# A helical minibinder against an X8 domain

An arginine stands out on one loop of the target, an X8 domain-containing protein from rosids, where it meets a cluster of acidic side chains from a 72-residue minibinder. The structures are computed, and every effect on binding is estimated by a model rather than measured.

Target sequence: MGVVLLHADARRHGNGRNSNQKASSGGENTWCIAKPSTENLRLNGNINYSCSQKGVDCKPIQPGGTCYRPNTIVSHASYAMNLFYKAAGKNSWNCHFNGTGIIISENPSIGSCNYPM

Starting binder: MTEEDLKDLIAFVANLIIKQGKIPESIPENKSMKERMKKIKEALEKGTFNKSKEDLEKIYKDAVDFIERKEQ

This is the structural model for those sequences.
Amino acid sequence: MGVVLLHADARRHGNGRNSNQKASSGGENTWCIAKPSTENLRLNGNINYSCSQKGVDCKPIQPGGTCYRPNTIVSHASYAMNLFYKAAGKNSWNCHFNGTGIIISENPSIGSCNYPM
Amino acid sequence: MTEEDLKDLIAFVANLIIKQGKIPESIPENKSMKERMKKIKEALEKGTFNKSKEDLEKIYKDAVDFIERKEQ
């Protein structure tokens, strides 16, 4: 398989040629979150879209879930959008959400809410 | 929104500001905002953050405005 030049630096070990590796399109160690100023209607739309997608489980943002707190639509949408971003392959367009998504390079996890890579 | 929820949300956005490595600290406003958010997060963790709900709302808006201006 060909080597893909990504934005991320993939150095670190000699195991890179143990050939079951797959190049990710620039998305490793990135997350997708909502722009916090996004209006509630659009955030609700982002949640509904993301949570209906295959491979996305939004139980953590429901009451009793590990990501229910803070109980704000911004936080819930960020988590759901990130799940979709990860499930879709972490391409930059998977976090676009009509201009309401932000790709970040540092783990946004807080409290009991763990944002998966 | 309860005061508790607002504090949790402030902690969330403060964490984003503190952890973003792409914010250039050579600009004095950026360094000052990171330091402000570190102090706020620390005070929230210690339970020493005594601000009115109105002050919390302003802190949140300031943090959001900062994040969205520095998206690059």
């Amino acid at each position: 398989m060909g080597v893909v030049l990504l934005h991320a630096d993939a150095r670190r070990h000699g195991n890179g040629r143990n050939s079951n590796q797959k190049a990710s399109s620039g998305g490793e160690n990135t997350w997708c979150i909502a722009k916090p100023s996004t209006e509630n209607l659009r955030l609700n739309g982002n949640i509904n879209y993301s949570c209906s997608q295959k491979g996305v489980d939004c139980k953590p943002i429901q009451p009793g879930g590990t990501c229910y707190r803070p109980n704000t639509i911004v936080s819930h949408a960020s988590y759901a959008m990130n799940l979709f971003y990860k499930a879709a392959g972490k391409n930059s367009w998977n976090c676009h959400f009509n201009g309401t998504g932000i790709i970040i390079s540092e783990n946004p996890s807080i409290g009991s809410c763990n944002y998966p890579m | 929104m309860t005061e508790e929820d607002l504090k949790d949300l402030i902690a969330f956005v403060a964490n984003l500001i503190i952890k973003q490595g792409k914010i250039p600290e050579s600009i004095p406003e950026n360094k000052s905002m990171k330091e402000r958010m570190k102090k706020i997060k620390e005070a929230l963790e210690k339970g020493t953050f005594n601000k009115s709900k109105e002050d919390l709302e302003k802190i949140y808006k300031d943090a959001v405005d900062f994040i969205e201006r520095k998206e690059q």

That arginine is target Arg69, paired with Glu4, Asp5 and Asp8 on the binder's first helix. Further along the helix, Phe12 rests on target Ile110 and Leu16 on target Ile33. The binder's third helix lies against the target loop from Lys35 to Ser37. All mutations are in the binder, and each variant is made from the best design so far and compared with it.

## The face of the first helix

Asp5 to Glu with Ala11 to Leu gives a large predicted gain in binding. Position 5 gives up its salt bridge to target Arg69, while Leu11 packs against target Ile110, which alanine hardly reached. The binder also shifts: Phe12 leaves target Ile110 for Val74 and Ser75 on the target's helix, and binder Asn15 hydrogen-bonds to the backbone of target Pro108. Better hydrophobic packing is a plausible cause, though neither mutation is tested alone. Both are carried forward.

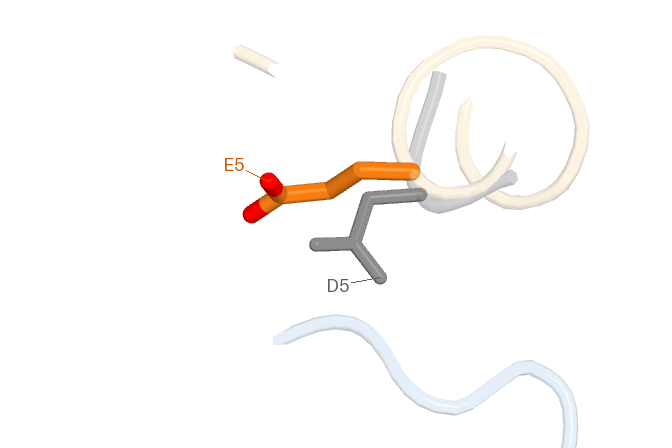
Asp5 to Glu, with the old binder laid onto the new pose and no target residue near enough to draw; close-ups show old side chains in gray, new ones in orange and target residues in blue. These views use one predicted model apiece and draw its polar contacts as dashes; a bond that most other predictions lack is treated as absent in the text.

With Lys19 to Ala, predicted binding is weaker. In the best design so far, this lysine hydrogen-bonds to the backbone of target Asn107 and Ser109. Alanine has no side-chain donor and only grazes that loop, probably leaving this end of the helix less well held. Lys19 stays.

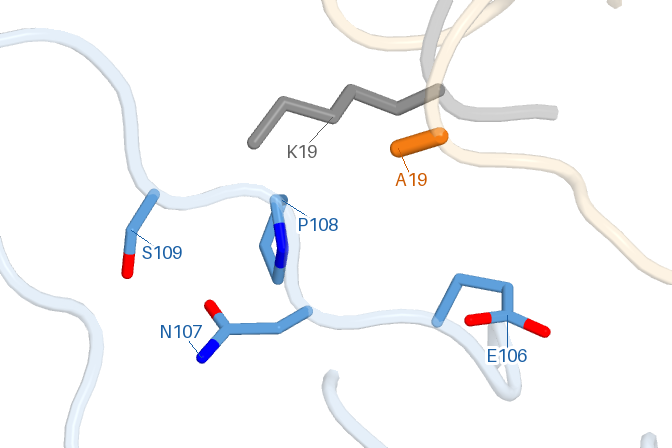
Lys19 to Ala beside target Glu106, Asn107, Pro108 and Ser109.

Phe12 to Tyr together with Lys19 to Arg is expected to reduce affinity. Tyrosine keeps the packing on target Val74, Ser75 and Ser78, reaches target Pro36, and adds hydrogen bonds to target Ser78 and the Ala34 backbone. Arginine retains the backbone bond to target Asn107 but loses that to Ser109. Burying a hydroxyl may cost more than its bonds repay, or arginine may fit the loop less well. Neither is kept.

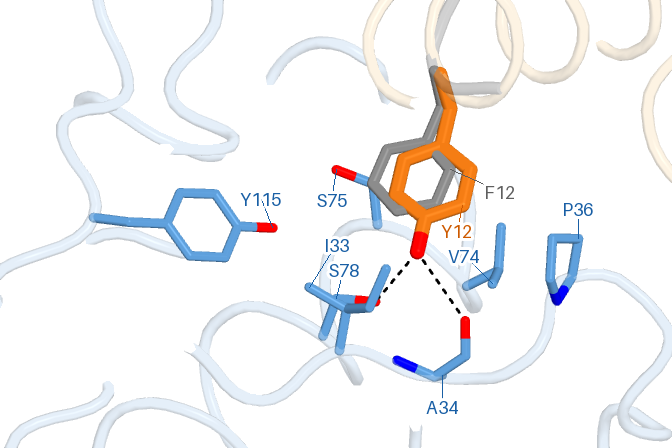
Phe12 to Tyr among target residues including Ala34, Pro36, Val74, Ser75 and Ser78.

Combining Leu16 to Val with Lys19 to Phe brings a large predicted loss. Leu16 had packed against target Ile33 and Pro108, and Lys19 had bonded to the target's loop backbone. The variant cannot be placed reliably, so its contacts are unknown. Valine is shorter and less suited to a helix, and phenylalanine cannot donate hydrogen bonds, so either could contribute. The pair is dropped.

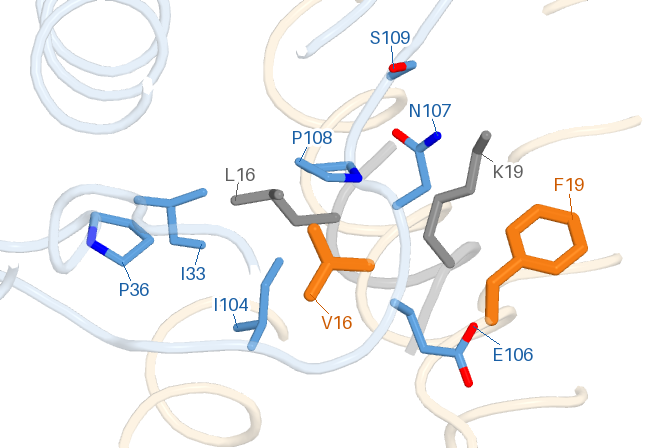
Leu16 to Val and Lys19 to Phe, with target Ile33, Pro36, Ile104 and Glu106 through Ser109.

Leu9 to Gly makes predicted binding much stronger. Leucine lay against target Thr72 and Val74, whereas glycine scarcely meets Thr72. The added contacts come from its neighbour, binder Asp8, which now makes a salt bridge to target Arg69, packs against target Asn71 and bonds to that residue's backbone. Glycine usually destabilizes a helix, but in this particular sequence it may let Asp8 settle against the loop. The mutation is carried forward.

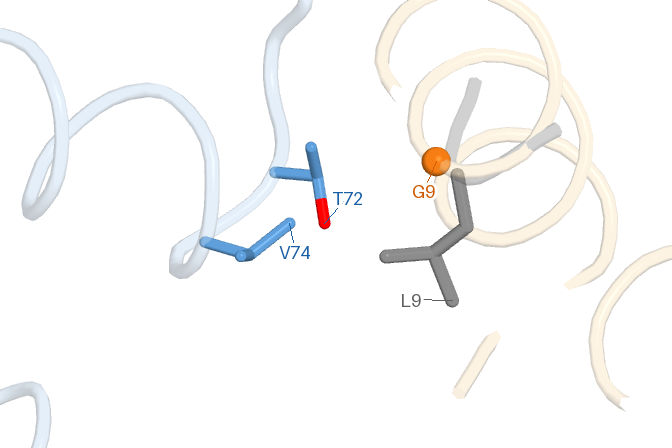
Leu9 to Gly next to target Thr72 and Val74.

## The third helix and the target's loops

Gly21 to Ser with Ile67 to Phe is expected to enhance affinity. Ser21, in the loop after the first helix, hydrogen-bonds to target Glu106, which glycine only brushed. On the third helix, Ile67 hardly reached target Pro36, while the larger Phe67 covers both that proline and target Ile33. An aromatic ring suits this nonpolar patch, but the gain could come from either mutation. Both join the best design so far.

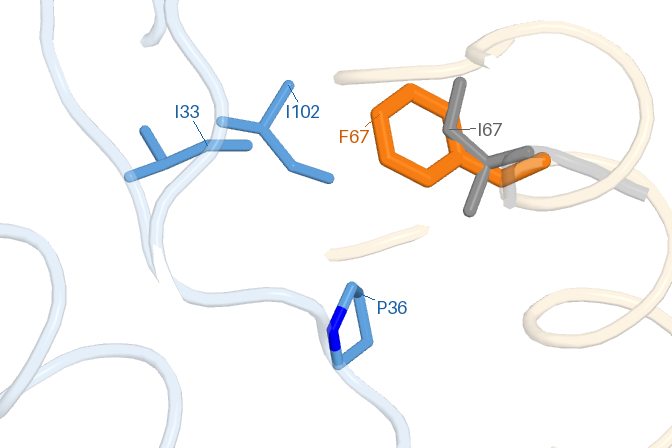
Ile67 to Phe with target Ile33, Pro36 and Ile102.

For Asp8 to Ile with Leu16 to Lys, predicted binding is much weaker. No trustworthy placement emerges, so only the old contacts offer clues. Isoleucine cannot reproduce the aspartate's salt bridge to target Arg69 or its bond to the target Asn71 backbone, and lysine brings a charge to where leucine met target Ile33. Either mismatch might be responsible, and both mutations are discarded.

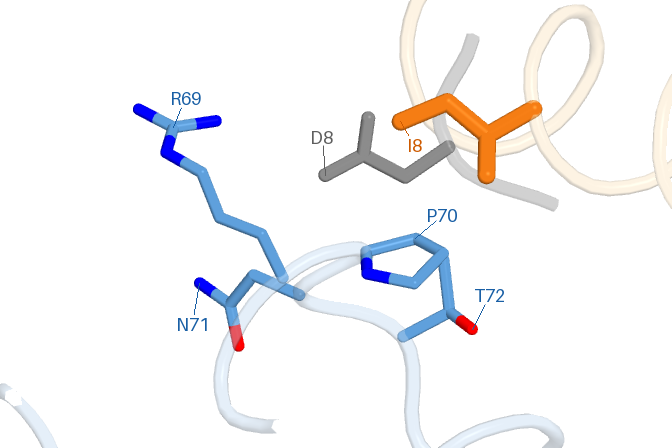
Asp8 to Ile by target Arg69, Pro70, Asn71 and Thr72.

Asn15 to Met with Val64 to Ile leaves predicted binding about the same. Methionine trades hydrogen bonds to the backbone of target Pro108 and Ser109 for packing on that proline, and still touches target Ile110. Nonpolar contact may make up for the lost bonds. Ile64 sits on target Pro36 and Ser37 as valine did. Neither is adopted.

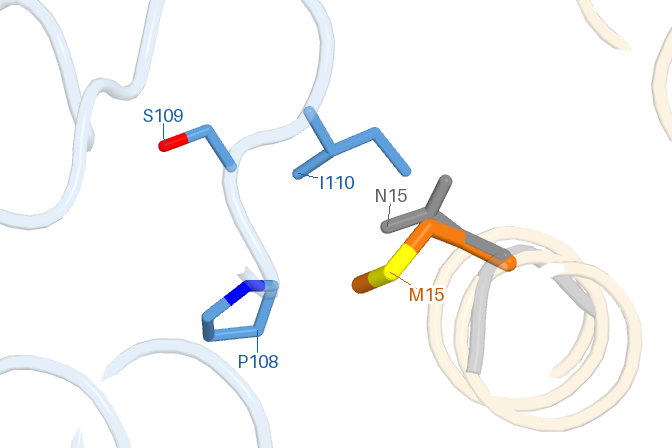
Asn15 to Met against target Pro108, Ser109 and Ile110.

Pairing Lys19 to Tyr with Val64 to Met has little effect on predicted affinity. Met64 keeps the packing on target Pro36 and Ser37. Tyr19 loses the lysine's backbone bonds, but binder Gln20 picks up a hydrogen bond to the backbone of target Glu106. That alternative hold on the loop might explain why this variant fares better than Lys19 to Ala. The best design so far is unchanged.

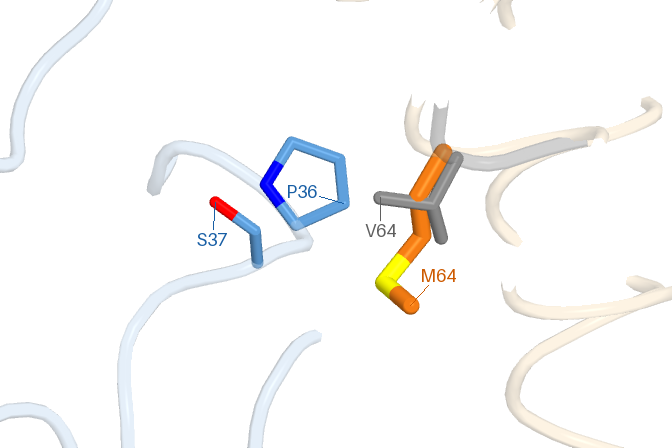
Val64 to Met beside target Pro36 and Ser37.

## Around the rim of the interface

Gly9 to Leu with Lys41 to Met produces no clear predicted gain or loss. Leucine again packs on target Thr72, while binder Asp8 loses its packing on target Asn71 and Thr72. On the second helix, Met41 largely withdraws from target Ile110, and elsewhere binder Tyr60 gains a bond to the target Pro36 backbone. The contacts do not explain why restoring leucine costs so little here, but glycine is evidently not required in every setting. Gly9 and Lys41 remain.

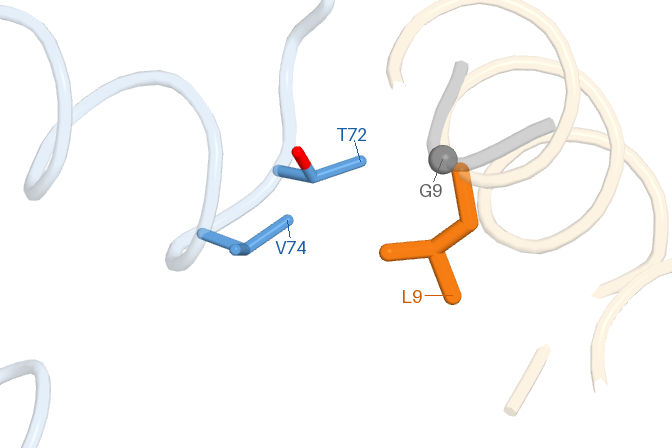
Gly9 to Leu near target Thr72 and Val74.

After Leu11 to Arg and Pro24 to Asp, predicted binding is essentially unchanged. Arginine packs on target Ile110 as leucine did, presumably through the hydrocarbon part of its side chain. Position 24, in a binder loop, has no consistent contact with the target in either form. The variant is set aside.

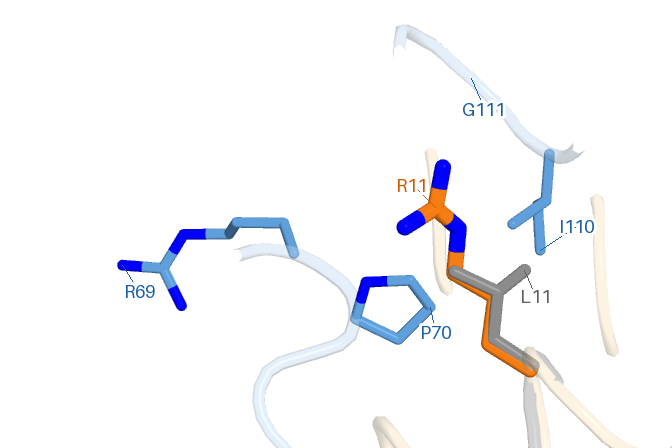
Leu11 to Arg with target Arg69, Pro70, Ile110 and Gly111.

Asn50 to Asp with Ile59 to Leu is expected to leave affinity much as it is. Neither the loop position 50 nor position 59 on the third helix engages the target steadily, before or after, which fits the result. Neither mutation is retained.

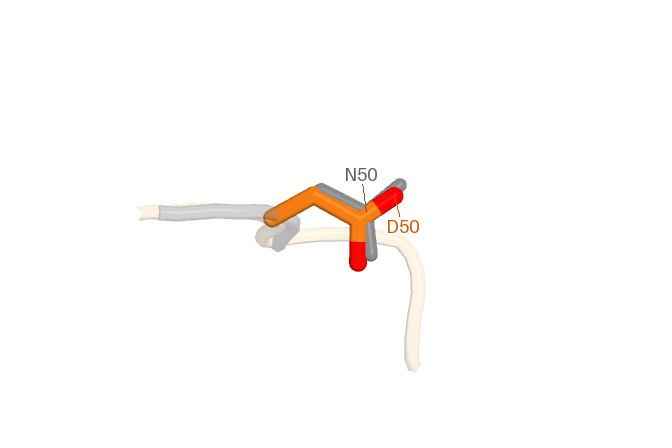
Asn50 to Asp, with no target residue close enough to show.

Glu4 to Asp alongside Leu11 to Arg makes little difference to predicted binding. Asp4 forms a salt bridge with target Arg69, whereas Glu4 has no stable contact in the best design so far. Arg11 again rests on target Ile110. An extra ion pair near the helix's end may be too exposed to water to add much, and the variant is not taken forward.

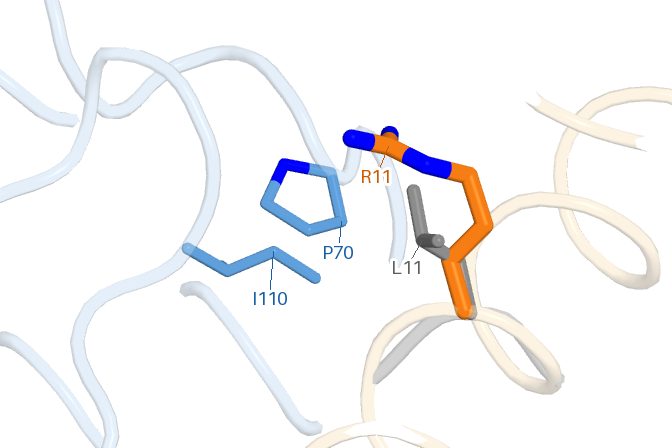
Leu11 to Arg beside target Pro70 and Ile110.

## The binder's C-terminal end and the target's strands

With Gly9 to Thr and Gln72 to Leu, predicted affinity holds about level. Thr9 hydrogen-bonds to target Thr72, and the binder's terminal Leu72 packs against target Lys35 and Ile102, where glutamine had no lasting contact. Meanwhile binder Asp8 loses its salt bridge to target Arg69, so gains and losses may cancel. Neither mutation is kept.

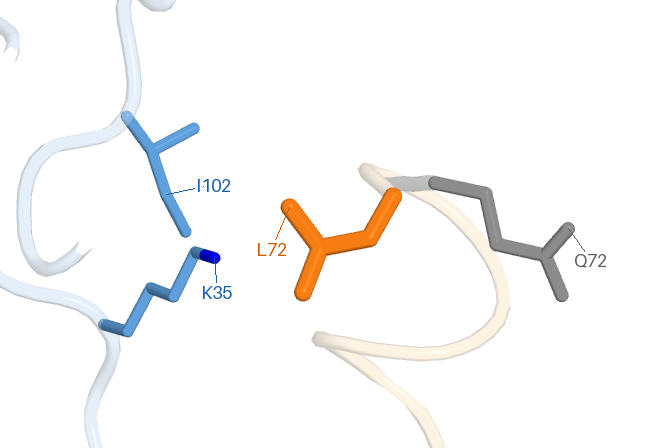
Gln72 to Leu with target Lys35 and Ile102.

Leu16 to Phe with Glu68 to Leu is expected to reduce affinity sharply. Phe16 keeps contact with target Ile33 and reaches Ile104, but binder Phe67 loses target Ile33 and binder Val13 loses target Pro36, suggesting crowding. Leu68 still touches target Ser37 but gives up the glutamate's hydrogen bonds to it and the packing on Pro36. The two effects cannot be separated here, and the pair is rejected.

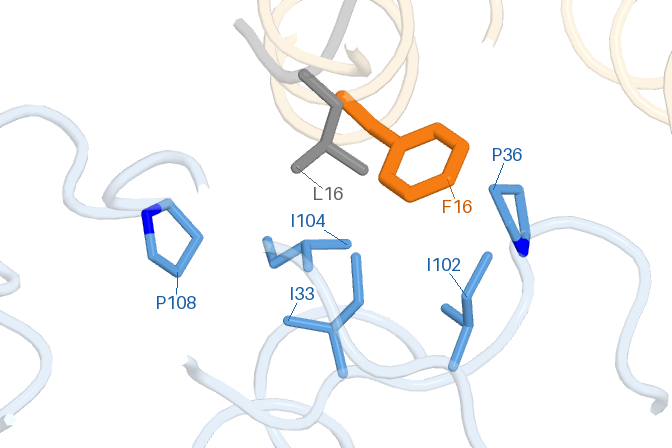
Leu16 to Phe among target Ile33, Pro36, Ile102, Ile104 and Pro108.

Glu68 to Asp alone leaves predicted binding roughly where it was. The shorter acid loses the hydrogen bonds to target Ser37 and only skims it, while binder Phe67 moves from target Ile33 to Ile102. Those bonds therefore seem dispensable, which points toward Phe16 in the previous loss, although leucine at 68 may have a cost of its own. Glu68 stays.

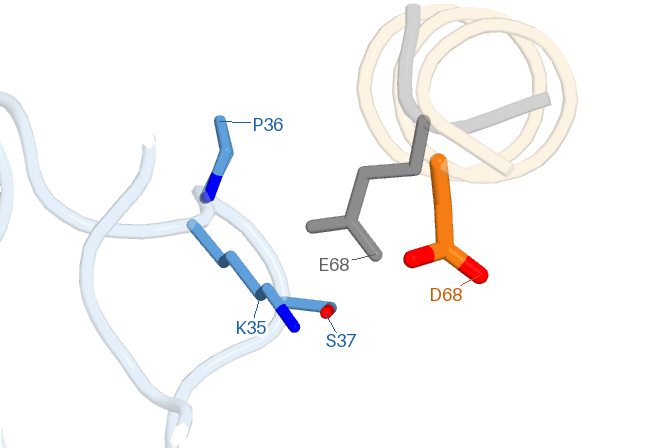
Glu68 to Asp by target Lys35, Pro36 and Ser37.

## The interface as a whole

The best design overall carries Asp5 to Glu, Leu9 to Gly, Ala11 to Leu, Gly21 to Ser and Ile67 to Phe. Its predicted binding is much stronger than the starting design's, and its interface is modelled with confidence.

Final binder: MTEEELKDGILFVANLIIKQSKIPESIPENKSMKERMKKIKEALEKGTFNKSKEDLEKIYKDAVDFFERKEQ

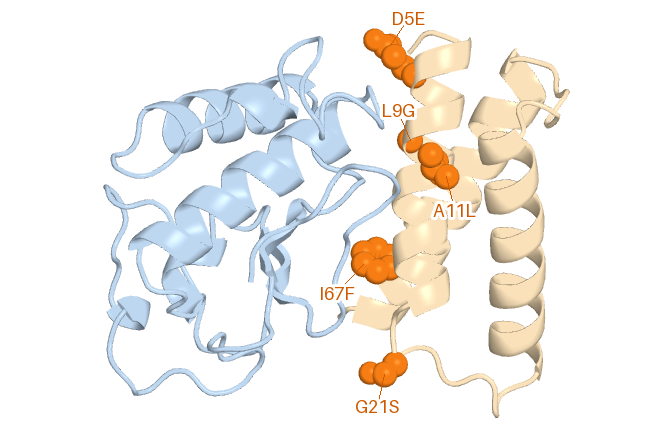
The whole final complex, with the target pale blue, the binder pale orange and side chains that differ from the start as orange spheres.

The predictions favor a binder with a closely fitted hydrophobic centre: Phe12 on the target's helix, Leu16 on target Ile33, and Phe67 across target Ile33 and Pro36. Binder position 11 appears to need enough length to reach target Ile110, which leucine and arginine both supply. The support for Leu11 and Phe67 comes from paired mutations.

Around that centre, they favor polar side chains that hold the target's loops: Asp8 at target Arg69 and Asn71, Lys19 at the backbone of target Asn107 and Ser109, and possibly Ser21 at target Glu106. Glycine at binder position 9 gives a large predicted gain alone, though larger residues match it in other combinations. Binder positions 15 and 64 tolerate the nonpolar replacements tried, and 68 accepts a shorter acid.

The changes to avoid in the binder are trimming Lys19 to alanine, combining Tyr12 with Arg19, and replacing Leu16. Every variant with a smaller, charged or aromatic residue at 16, each accompanied by a second mutation, shows a large predicted loss.